# Swapping side chains in a minibinder for a NadR/Ttd14 AAA domain-containing protein

Target sequence: MNRFFILSGCSGGGKSTLLAELARRGFATVEEPGRRIVIEETRNGGTALPWIDMQAFARRAIAMALEDRRVTPKEGLVFFDRGLIDAASALHHISGDRFVNTLRDTHRYNSLVFLTPPWPEIYQSDDERKHGFDAAVEEYERLVRDYEGLGYDIVVLPKSAVAERADLILTRIG

Starting minibinder: MTEKERINMLKDELFEAFKKFMKMLYRKQGLPQRKITRKDLNAFLSYQDNSLLPFFIELFKEEVKKDQ

Predicted structure:
């Protein structure tokens, strides 16, 4: 069994809370590359930020996701808050880069991928709700297509309490 | 005050800190200044969890202060 599990989907869909619950239950977890890159660039005055240079940001996320896989604990299950496929999918979307296509045969995660769908409630104003929600749905649907196209099995997490979501994940893993 | 109202207040405070930070960043990088909008903030927020709003407010303020 491949011990690397992906949590993906919308950023506002509760992934970080779910990751924290899995960590509380004693599983190894890896924080999202995008978040870490934003913090690093902010502190270093870099411009590899999604609102400045999305291509540079995506390339940094790919490199970070590869390193994350190399340095994780050698035993036990590991839950990743997004990963290599998410970053490669983003790069392909913005530039046509075909690195994502190679991931069918390399750098595999467990075939079960858990997605958090976008929730309308996280979009606050009418304008923010419409533009932000539509963009989140588009990103989510692209991720579904890319994961399935690479041979992964998608499990859409229900809109339920974090403990119930964690229980579902662990039950499906067996 | 509701949790939603608290989050909105933090996002307003974050936007002011973010604008100052972006003005500083563009100056340091030799890039032309431009108007920083809520759309730019939303792009940043798409990678962040609401629990981190106070952290980023302070981070942006600290980076601006270090530049002075």
């Amino acid at each position: 069994m491949n011990r690397f599990f992906i949590l993906s989907g919308c950023s506002g869909g509760g992934k970080s809370t779910l990751l924290a619950e899995l960590a509380r239950r004693g599983f190894a977890t890896v924080e999202e590359p995008g978040r870490r890159i934003v913090i690093e660039e902010t502190r270093n005055g870099g411009t590899a930020l999604p609102w400045i240079d999305m291509q540079a940001f995506a390339r940094r996320a790919i490199a970070m996701a590869l390193e994350d896989r190399r340095v994780t604990p050698k035993e036990g299950l590991v839950f990743f808050d997004r990963g290599l496929i998410d970053a490669a999918s983003a790069l392909h979307h913005i530039s046509g880069d075909r690195f994502v296509n190679t991931l069918r045969d390399t750098h595999r995660y467990n075939s079960l991928v858990f997605l958090t769908p976008p929730w309308p409630e996280i979009y606050q104003s009418d304008d923010e709700r419409k533009h932000g929600f539509d963009a989140a749905v588009e990103e989510y649907e692209r991720l579904v297509r890319d994961y399935e196209g690479l041979g992964y099995d998608i499990v859409v997490l229900p809109k339920s309490a974090v403990a119930e979501r964690a229980d579902l994940i662990l039950t499906r893993i067996g | 005050m509701t949790e939603k109202e608290r989050i909105n207040m933090l996002k307003d405070e974050l936007f002011e800190a973010f604008k100052k930070f972006m003005k500083m960043l563009y100056r340091k990088q030799g890039l032309p200044q431009r108007k920083i909008t809520r759309k730019d903030l939303n792009a940043f927020l798409s990678y962040q969890d609401n629990s981190l709003l106070p952290f980023f407010i302070e981070l942006f303020k600290e980076e601006v202060k270090k530049d002075q």

The target is a NadR/Ttd14 AAA domain-containing protein, or possibly one domain of it. All structures and effects on binding here are computational calls, not measurements.

The 68-residue binder has three helices. Its first and second meet a target loop containing Gly45, Trp51 and Ile52, while its third lies against a target helix bearing Arg35, Val38, Ile39, Thr42 and Arg43. Hydrogen bonds also reach the target's Ser11, Ser16 and Gln124.

Each mutant carries one or more swaps in the binder and is compared with the template, the best design so far.

## 1. Leu25Gln and Asn42His

Together, Leu25Gln in helix 1 and Asn42His in helix 2 are predicted to be damaging. In the template, Leu25 rests against target Gly45, and Asn42 only grazes target Glu128. The mutant cannot be placed reliably, so its contacts are unknown. Polar glutamine may suit the spot beside Gly45 less well than leucine, but either swap could be responsible, and neither is kept.

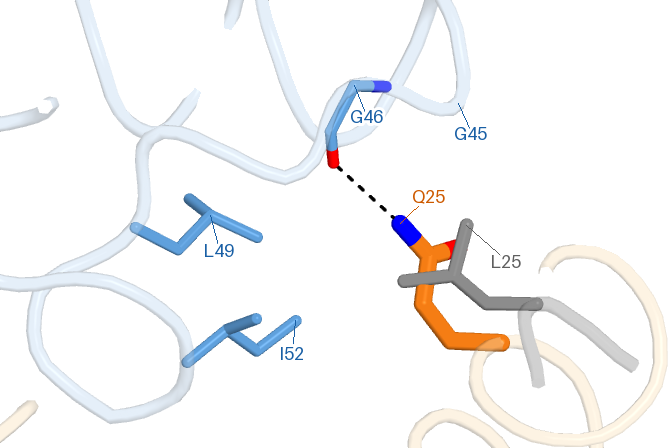
Leu25Gln, with the old side chain in gray, the new one in orange, and target Gly45, Gly46, Leu49 and Ile52 in blue. Each close-up shows one of several predicted models, with close polar atoms joined by dashes; a bond that most other predictions lack is treated as absent in the text.

## 2. Phe55Gln

With Phe55Gln in helix 3, predicted affinity falls sharply. The template's phenylalanine lies against target Ile39, pairing nonpolar surfaces that shield each other from water. The mutant has no dependable bound model, but losing that hydrophobic cover is a plausible cause. Phe55 stays.

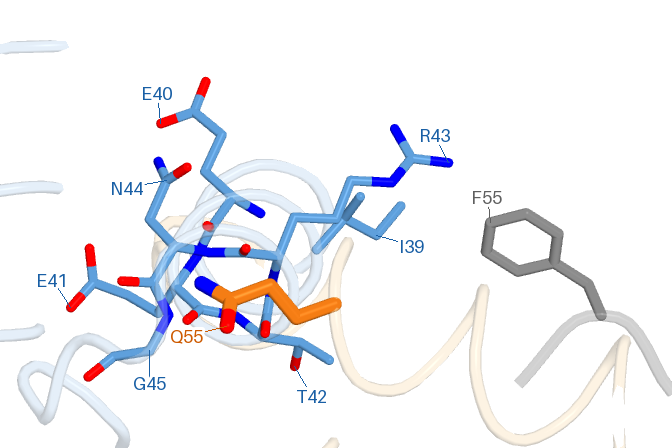
Phe55Gln overlaid on the template's pose, beside the target stretch from Ile39 to Gly45.

## 3. Lys11Ala

The helix 1 swap Lys11Ala underperforms in silico and is dropped. Lys11 only brushes target Gln124 and Glu128, and the mutant's placement is uncertain, so contacts explain little. Alanine may forfeit a loose attraction between the positive lysine and the negative glutamate.

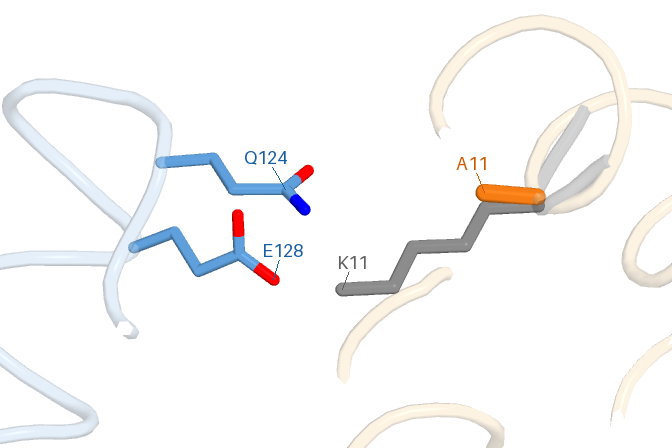
Lys11Ala overlaid on the template's pose, near target Gln124 and Glu128.

## 4. Lys4Leu and Phe55Asp

When Lys4Leu in helix 1 accompanies Phe55Asp in helix 3, predicted affinity is lower, and the template stands. Its Lys4 hardly reaches target Gln124, whereas its Phe55 covers target Ile39. No trustworthy pose emerges for the mutant. As in mutant 2, a polar residue at binder position 55 may be a poor partner for isoleucine, though the part played by Lys4Leu is unknown.

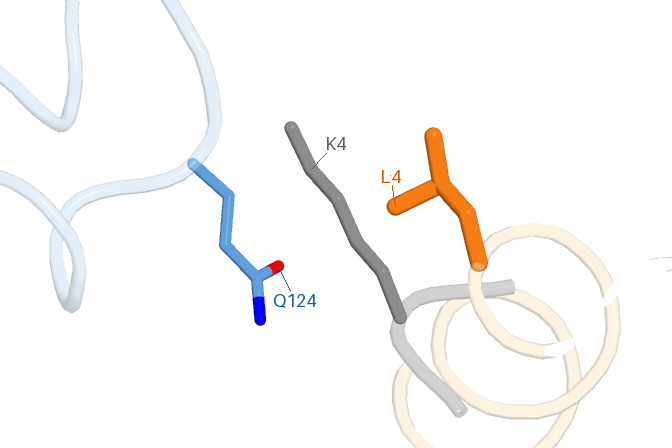
Lys4Leu overlaid on the template's pose, near target Gln124.

## 5. Gln48Ile

Gln48Ile, in the loop between helices 2 and 3, is predicted to be advantageous, and this mutant becomes the template. Glutamine skims target Arg35 and Val38, and isoleucine only skims target Ser11. Next door, however, binder Tyr47 gains packing against target Gly34. The benefit may therefore be indirect, with the branched isoleucine restricting the loop and seating its neighbor better.

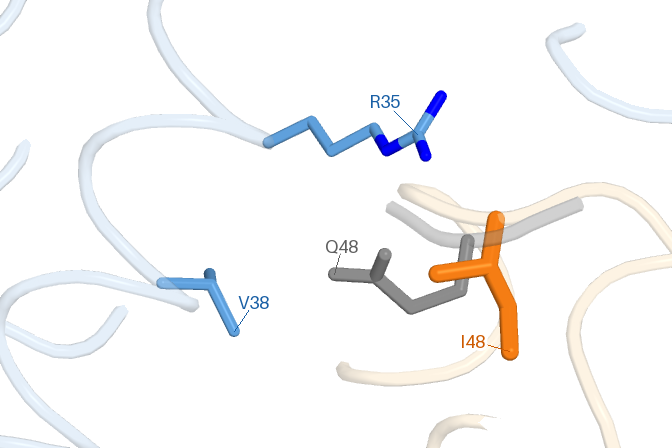
Gln48Ile with target Arg35 and Val38.

## 6. Tyr26Phe

For Tyr26Phe in helix 1, the predicted effect is strongly negative, so tyrosine is retained. Tyr26 sits against target Ile52, and phenylalanine keeps the ring while losing only the hydroxyl. The mutant cannot be positioned with confidence, and the template's contacts do not explain why so small a change costs so much.

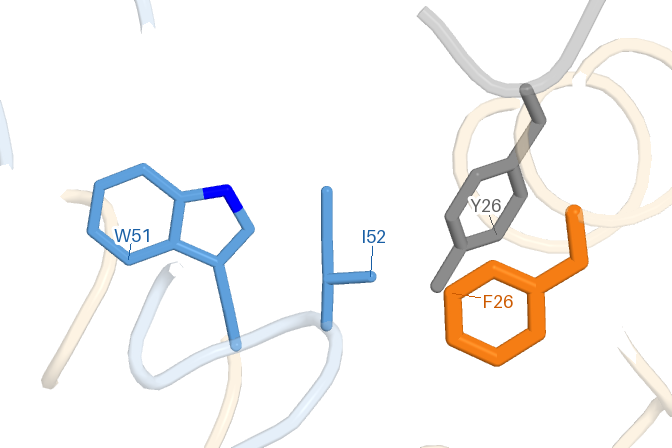
Tyr26Phe beside target Trp51 and Ile52.

## 7. Arg38Tyr

Arg38Tyr in helix 2 outperforms the template in silico and is carried forward. Arginine leans on target Asp127, whereas tyrosine settles against target Arg129. An aromatic ring can pair well with arginine's flat, positive end, which may account for the gain. It comes despite the loss of a salt bridge that the outgoing template makes between binder Lys11 and target Glu128.

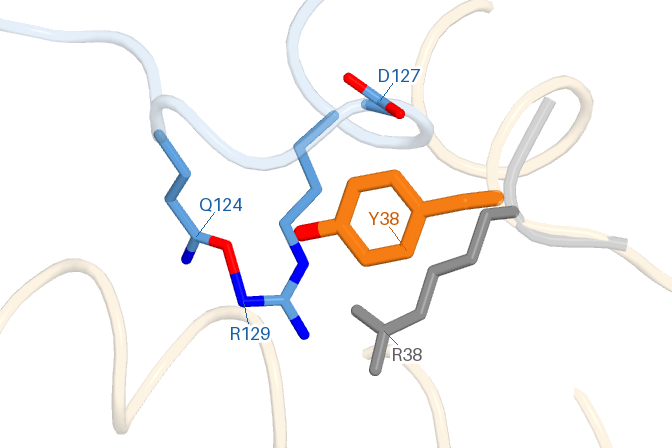
Arg38Tyr among target Gln124, Asp127 and Arg129.

## 8. Phe44Leu and Leu52Asp

With Phe44Leu in helix 2 and Leu52Asp in helix 3, predicted affinity rises greatly, and both swaps enter the template. At position 44, leucine keeps phenylalanine's contact with target Trp51 but gives up target Val38. At position 52, aspartate still lies against target Arg35 and adds a salt bridge to it, which leucine cannot form.

Elsewhere, binder Asn8 gains packing and a backbone hydrogen bond with target Arg129, and binder Leu59 reaches target Ile39. Binder Ser46 loses its backbone hydrogen bond to target Ser11. The new charge pair is an appealing explanation, but neither swap is tested alone.

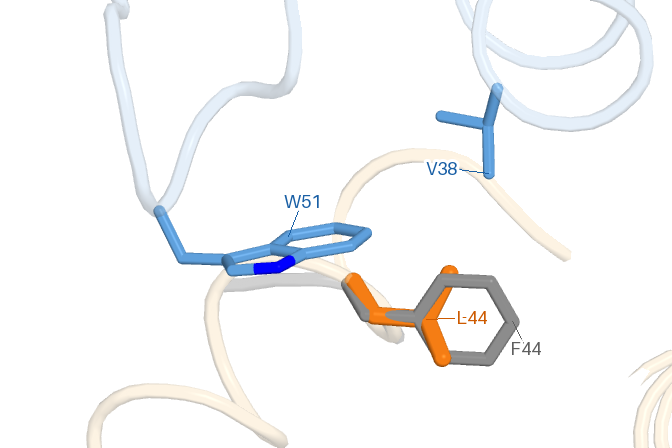
Phe44Leu next to target Val38 and Trp51.

## 9. Asn50Asp

Asn50Asp, at the start of helix 3, is predicted to be tolerated, with no gain to change the template. Asparagine lightly touches target Gly12 and Ile122, while aspartate has no lasting partner. The bond from binder Ser46 to target Ser11 returns without evident benefit. Position 50 seems to contribute little directly.

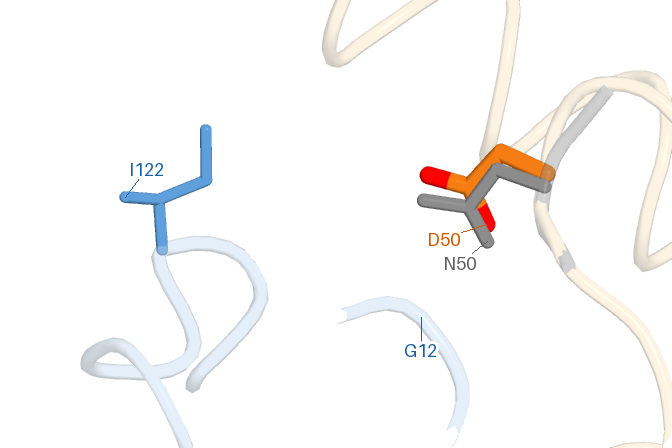
Asn50Asp near target Gly12 and Ile122.

## 10. Phe60Leu

Phe60Leu in helix 3 leaves predicted affinity about the same and is not adopted. The ring presses against target Thr42, which the smaller leucine scarcely reaches. Binder Phe21, Leu59 and Glu63 also contact that threonine, perhaps making the ring dispensable.

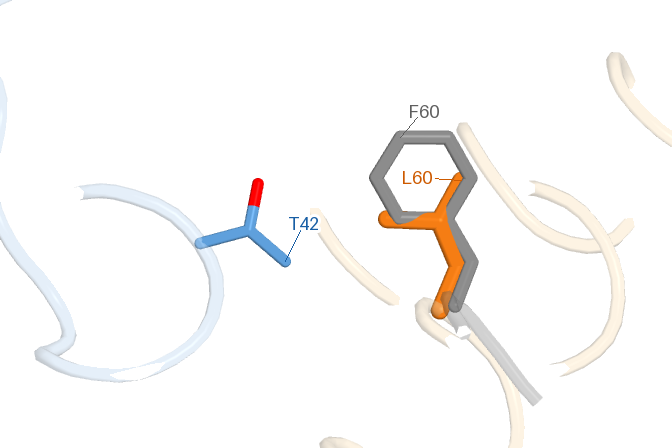
Phe60Leu beside target Thr42.

## 11. Asn42Tyr

The predicted effect of Asn42Tyr in helix 2 is neutral, and the template is unchanged. Asparagine rests on target Gly132. Tyrosine keeps that contact, extends over target Glu128 and Arg129, and hydrogen-bonds to the arginine's backbone and side chain. The bond from binder Ser46 to target Ser11 also reappears.

Meanwhile, binder Tyr38 loses its packing and hydrogen bond with target Arg129, and binder Asn8 loses its backbone bond to it. The tyrosines appear to compete for one partner, so gains and losses may cancel.

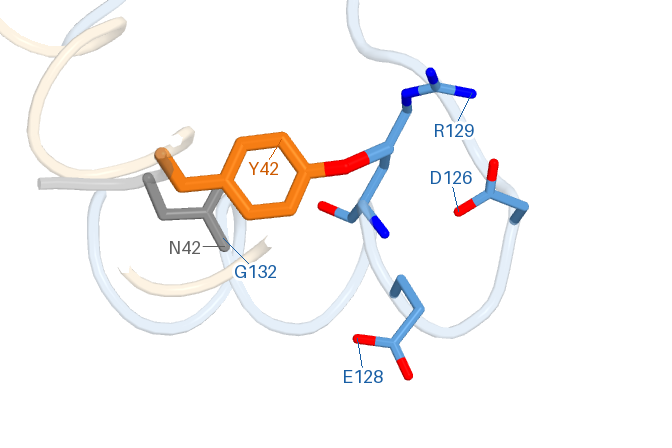
Asn42Tyr with target Asp126, Glu128, Arg129 and Gly132.

## 12. Arg34Lys

Arg34Lys, in the loop after helix 1, roughly matches the template in silico and is set aside. Arginine donates a hydrogen bond to the backbone of target Trp51, while lysine makes no persistent contact. Packing between binder Tyr26 and target Ile52 disappears too. Neither interaction looks essential, which cautions against blaming mutant 6 on that packing alone.

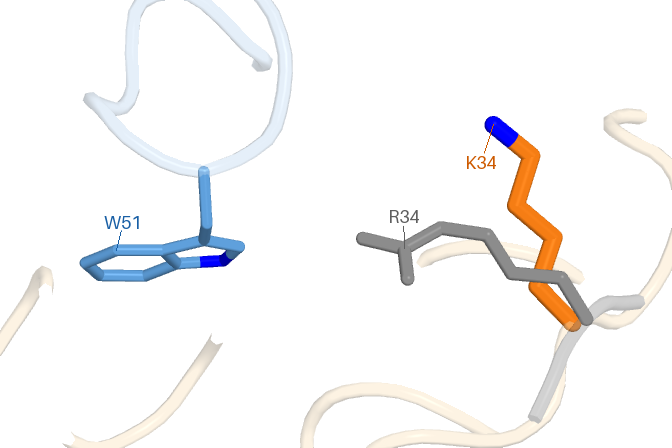
Arg34Lys near target Trp51.

## 13. Asp12Glu and Ile48His

Combining Asp12Glu in helix 1 with the loop swap Ile48His lowers predicted affinity, so both are dropped. Asp12 forms a salt bridge with target Arg129, but glutamate, equally charged and one carbon longer, finds no stable partner. Binder Asn8 also loses its packing and backbone bond with that arginine. Histidine lies against target Arg35, where isoleucine only grazes it and target Gly12. Disruption around Arg129 may outweigh the added packing, though the swaps cannot be judged separately.

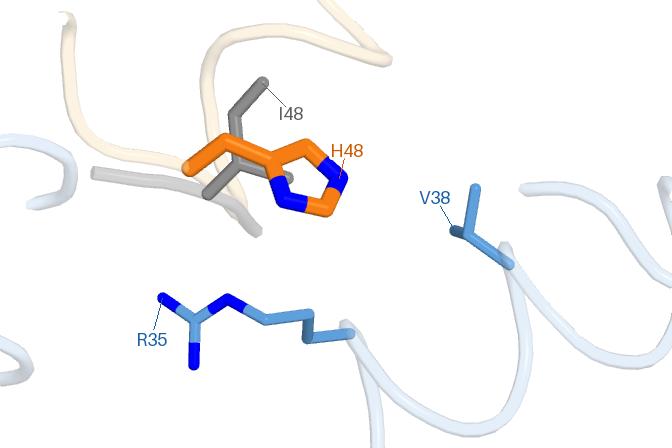
Ile48His with target Arg35 and Val38.

## 14. Phe60Gln

With Phe60Gln in helix 3, predicted affinity holds roughly level, and the template remains. Glutamine keeps only a trace of the ring's contact with target Thr42, and binder Ser46 regains its bond to target Ser11. Since both leucine and glutamine are accepted, position 60 appears to need neither a ring nor a nonpolar side chain.

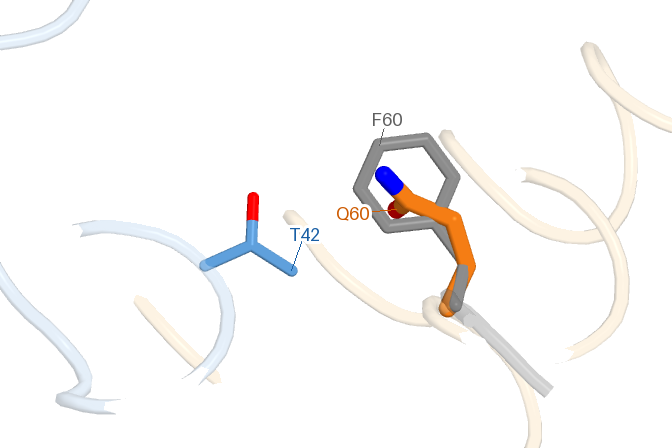
Phe60Gln beside target Thr42.

## 15. Lys4Gln and Gln29Asn

The helix 1 pair Lys4Gln and Gln29Asn is predicted to be tolerated, but offers no advantage and is not kept. Lys4 lies against target Glu121 and Gln124, whereas glutamine merely brushes target Glu121 and Ile122. At position 29, the shorter amide preserves both the hydrogen bond to the backbone of target Gly45 and the packing with target Thr47, which may explain the even result. Binder Ser46 again bonds to target Ser11.

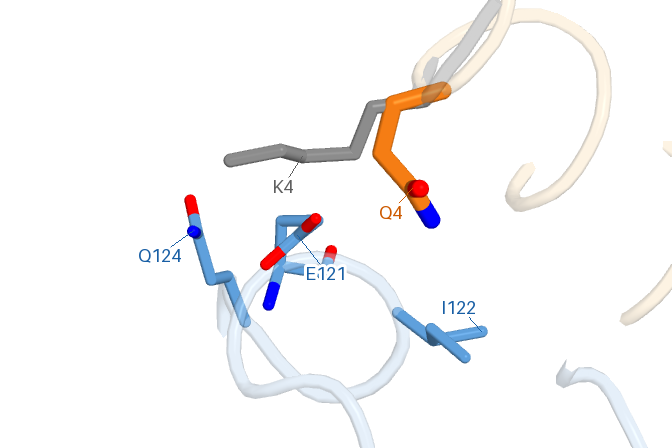
Lys4Gln near target Glu121, Ile122 and Gln124.

## 16. Asn42His and Leu59Lys

Asn42His in helix 2 plus Leu59Lys in helix 3 is predicted to be severely damaging, and the template stays. Histidine keeps asparagine's contact with target Gly132 and adds a hydrogen bond to its backbone. Leu59 spans target Ile39, Thr42 and Arg43, but lysine retains only Arg43, bringing positive charges together. Target Arg129 also loses its packing with binder Asn8 and its hydrogen bonds with binder Asn8 and Tyr38.

Repulsion and lost nonpolar packing are plausible causes. Still, Asn42His also appears in the underperforming mutant 1 and may share the blame.

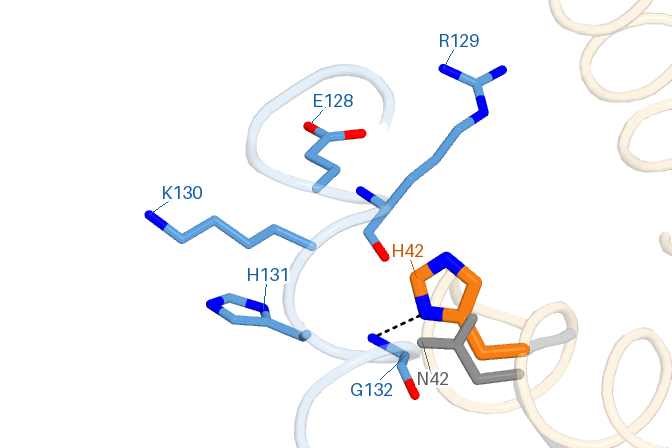
Asn42His alongside the target stretch from Glu128 to Gly132.

## The resulting design and what the target favors

The best design is mutant 8, which carries Arg38Tyr, Phe44Leu, Gln48Ile and Leu52Asp. Its predicted affinity is far higher than that of the start, and its interface is modelled with confidence.

Final minibinder: MTEKERINMLKDELFEAFKKFMKMLYRKQGLPQRKITYKDLNALLSYIDNSDLPFFIELFKEEVKKDQ

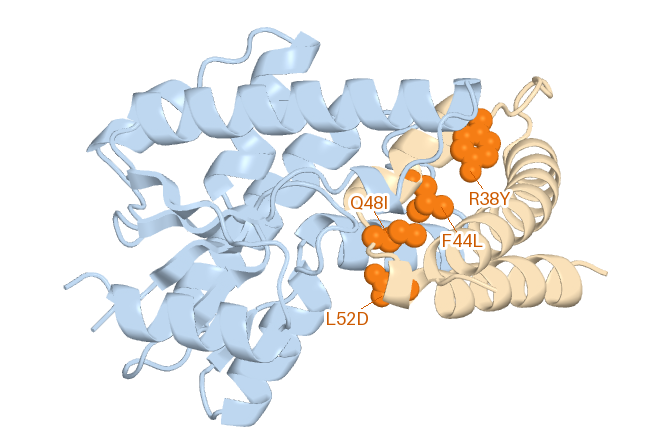
The final complex, with the target in pale blue, the binder in pale orange and side chains that differ from the start as orange spheres.

Along the target helix, the predictions favor nonpolar binder residues, Phe55 and Leu59, over target Ile39, and an acidic Asp52 opposite target Arg35. The evidence for Asp52 is shared with binder Leu44, which joins Phe18, Met22 and Ala43 in a hydrophobic patch around target Trp51. Tyrosine at binder position 26 and isoleucine at 48 are also preferred, for reasons their own contacts leave unclear.

Around target Arg129, the favored arrangement is an aromatic Tyr38, a short, acidic Asp12 and a neighboring Asn8 on the binder. Binder positions 4, 29, 34, 50 and 60 each accept at least one alternative with little predicted change.

The predictions argue against polar residues at binder position 55, removing the hydroxyl of Tyr26 and trimming Lys11 to alanine. Less firmly, because the swaps come in pairs, they discourage glutamine at 25, histidine at 42 or 48, a longer acid at 12, and a positive charge at 59 beside target Arg43.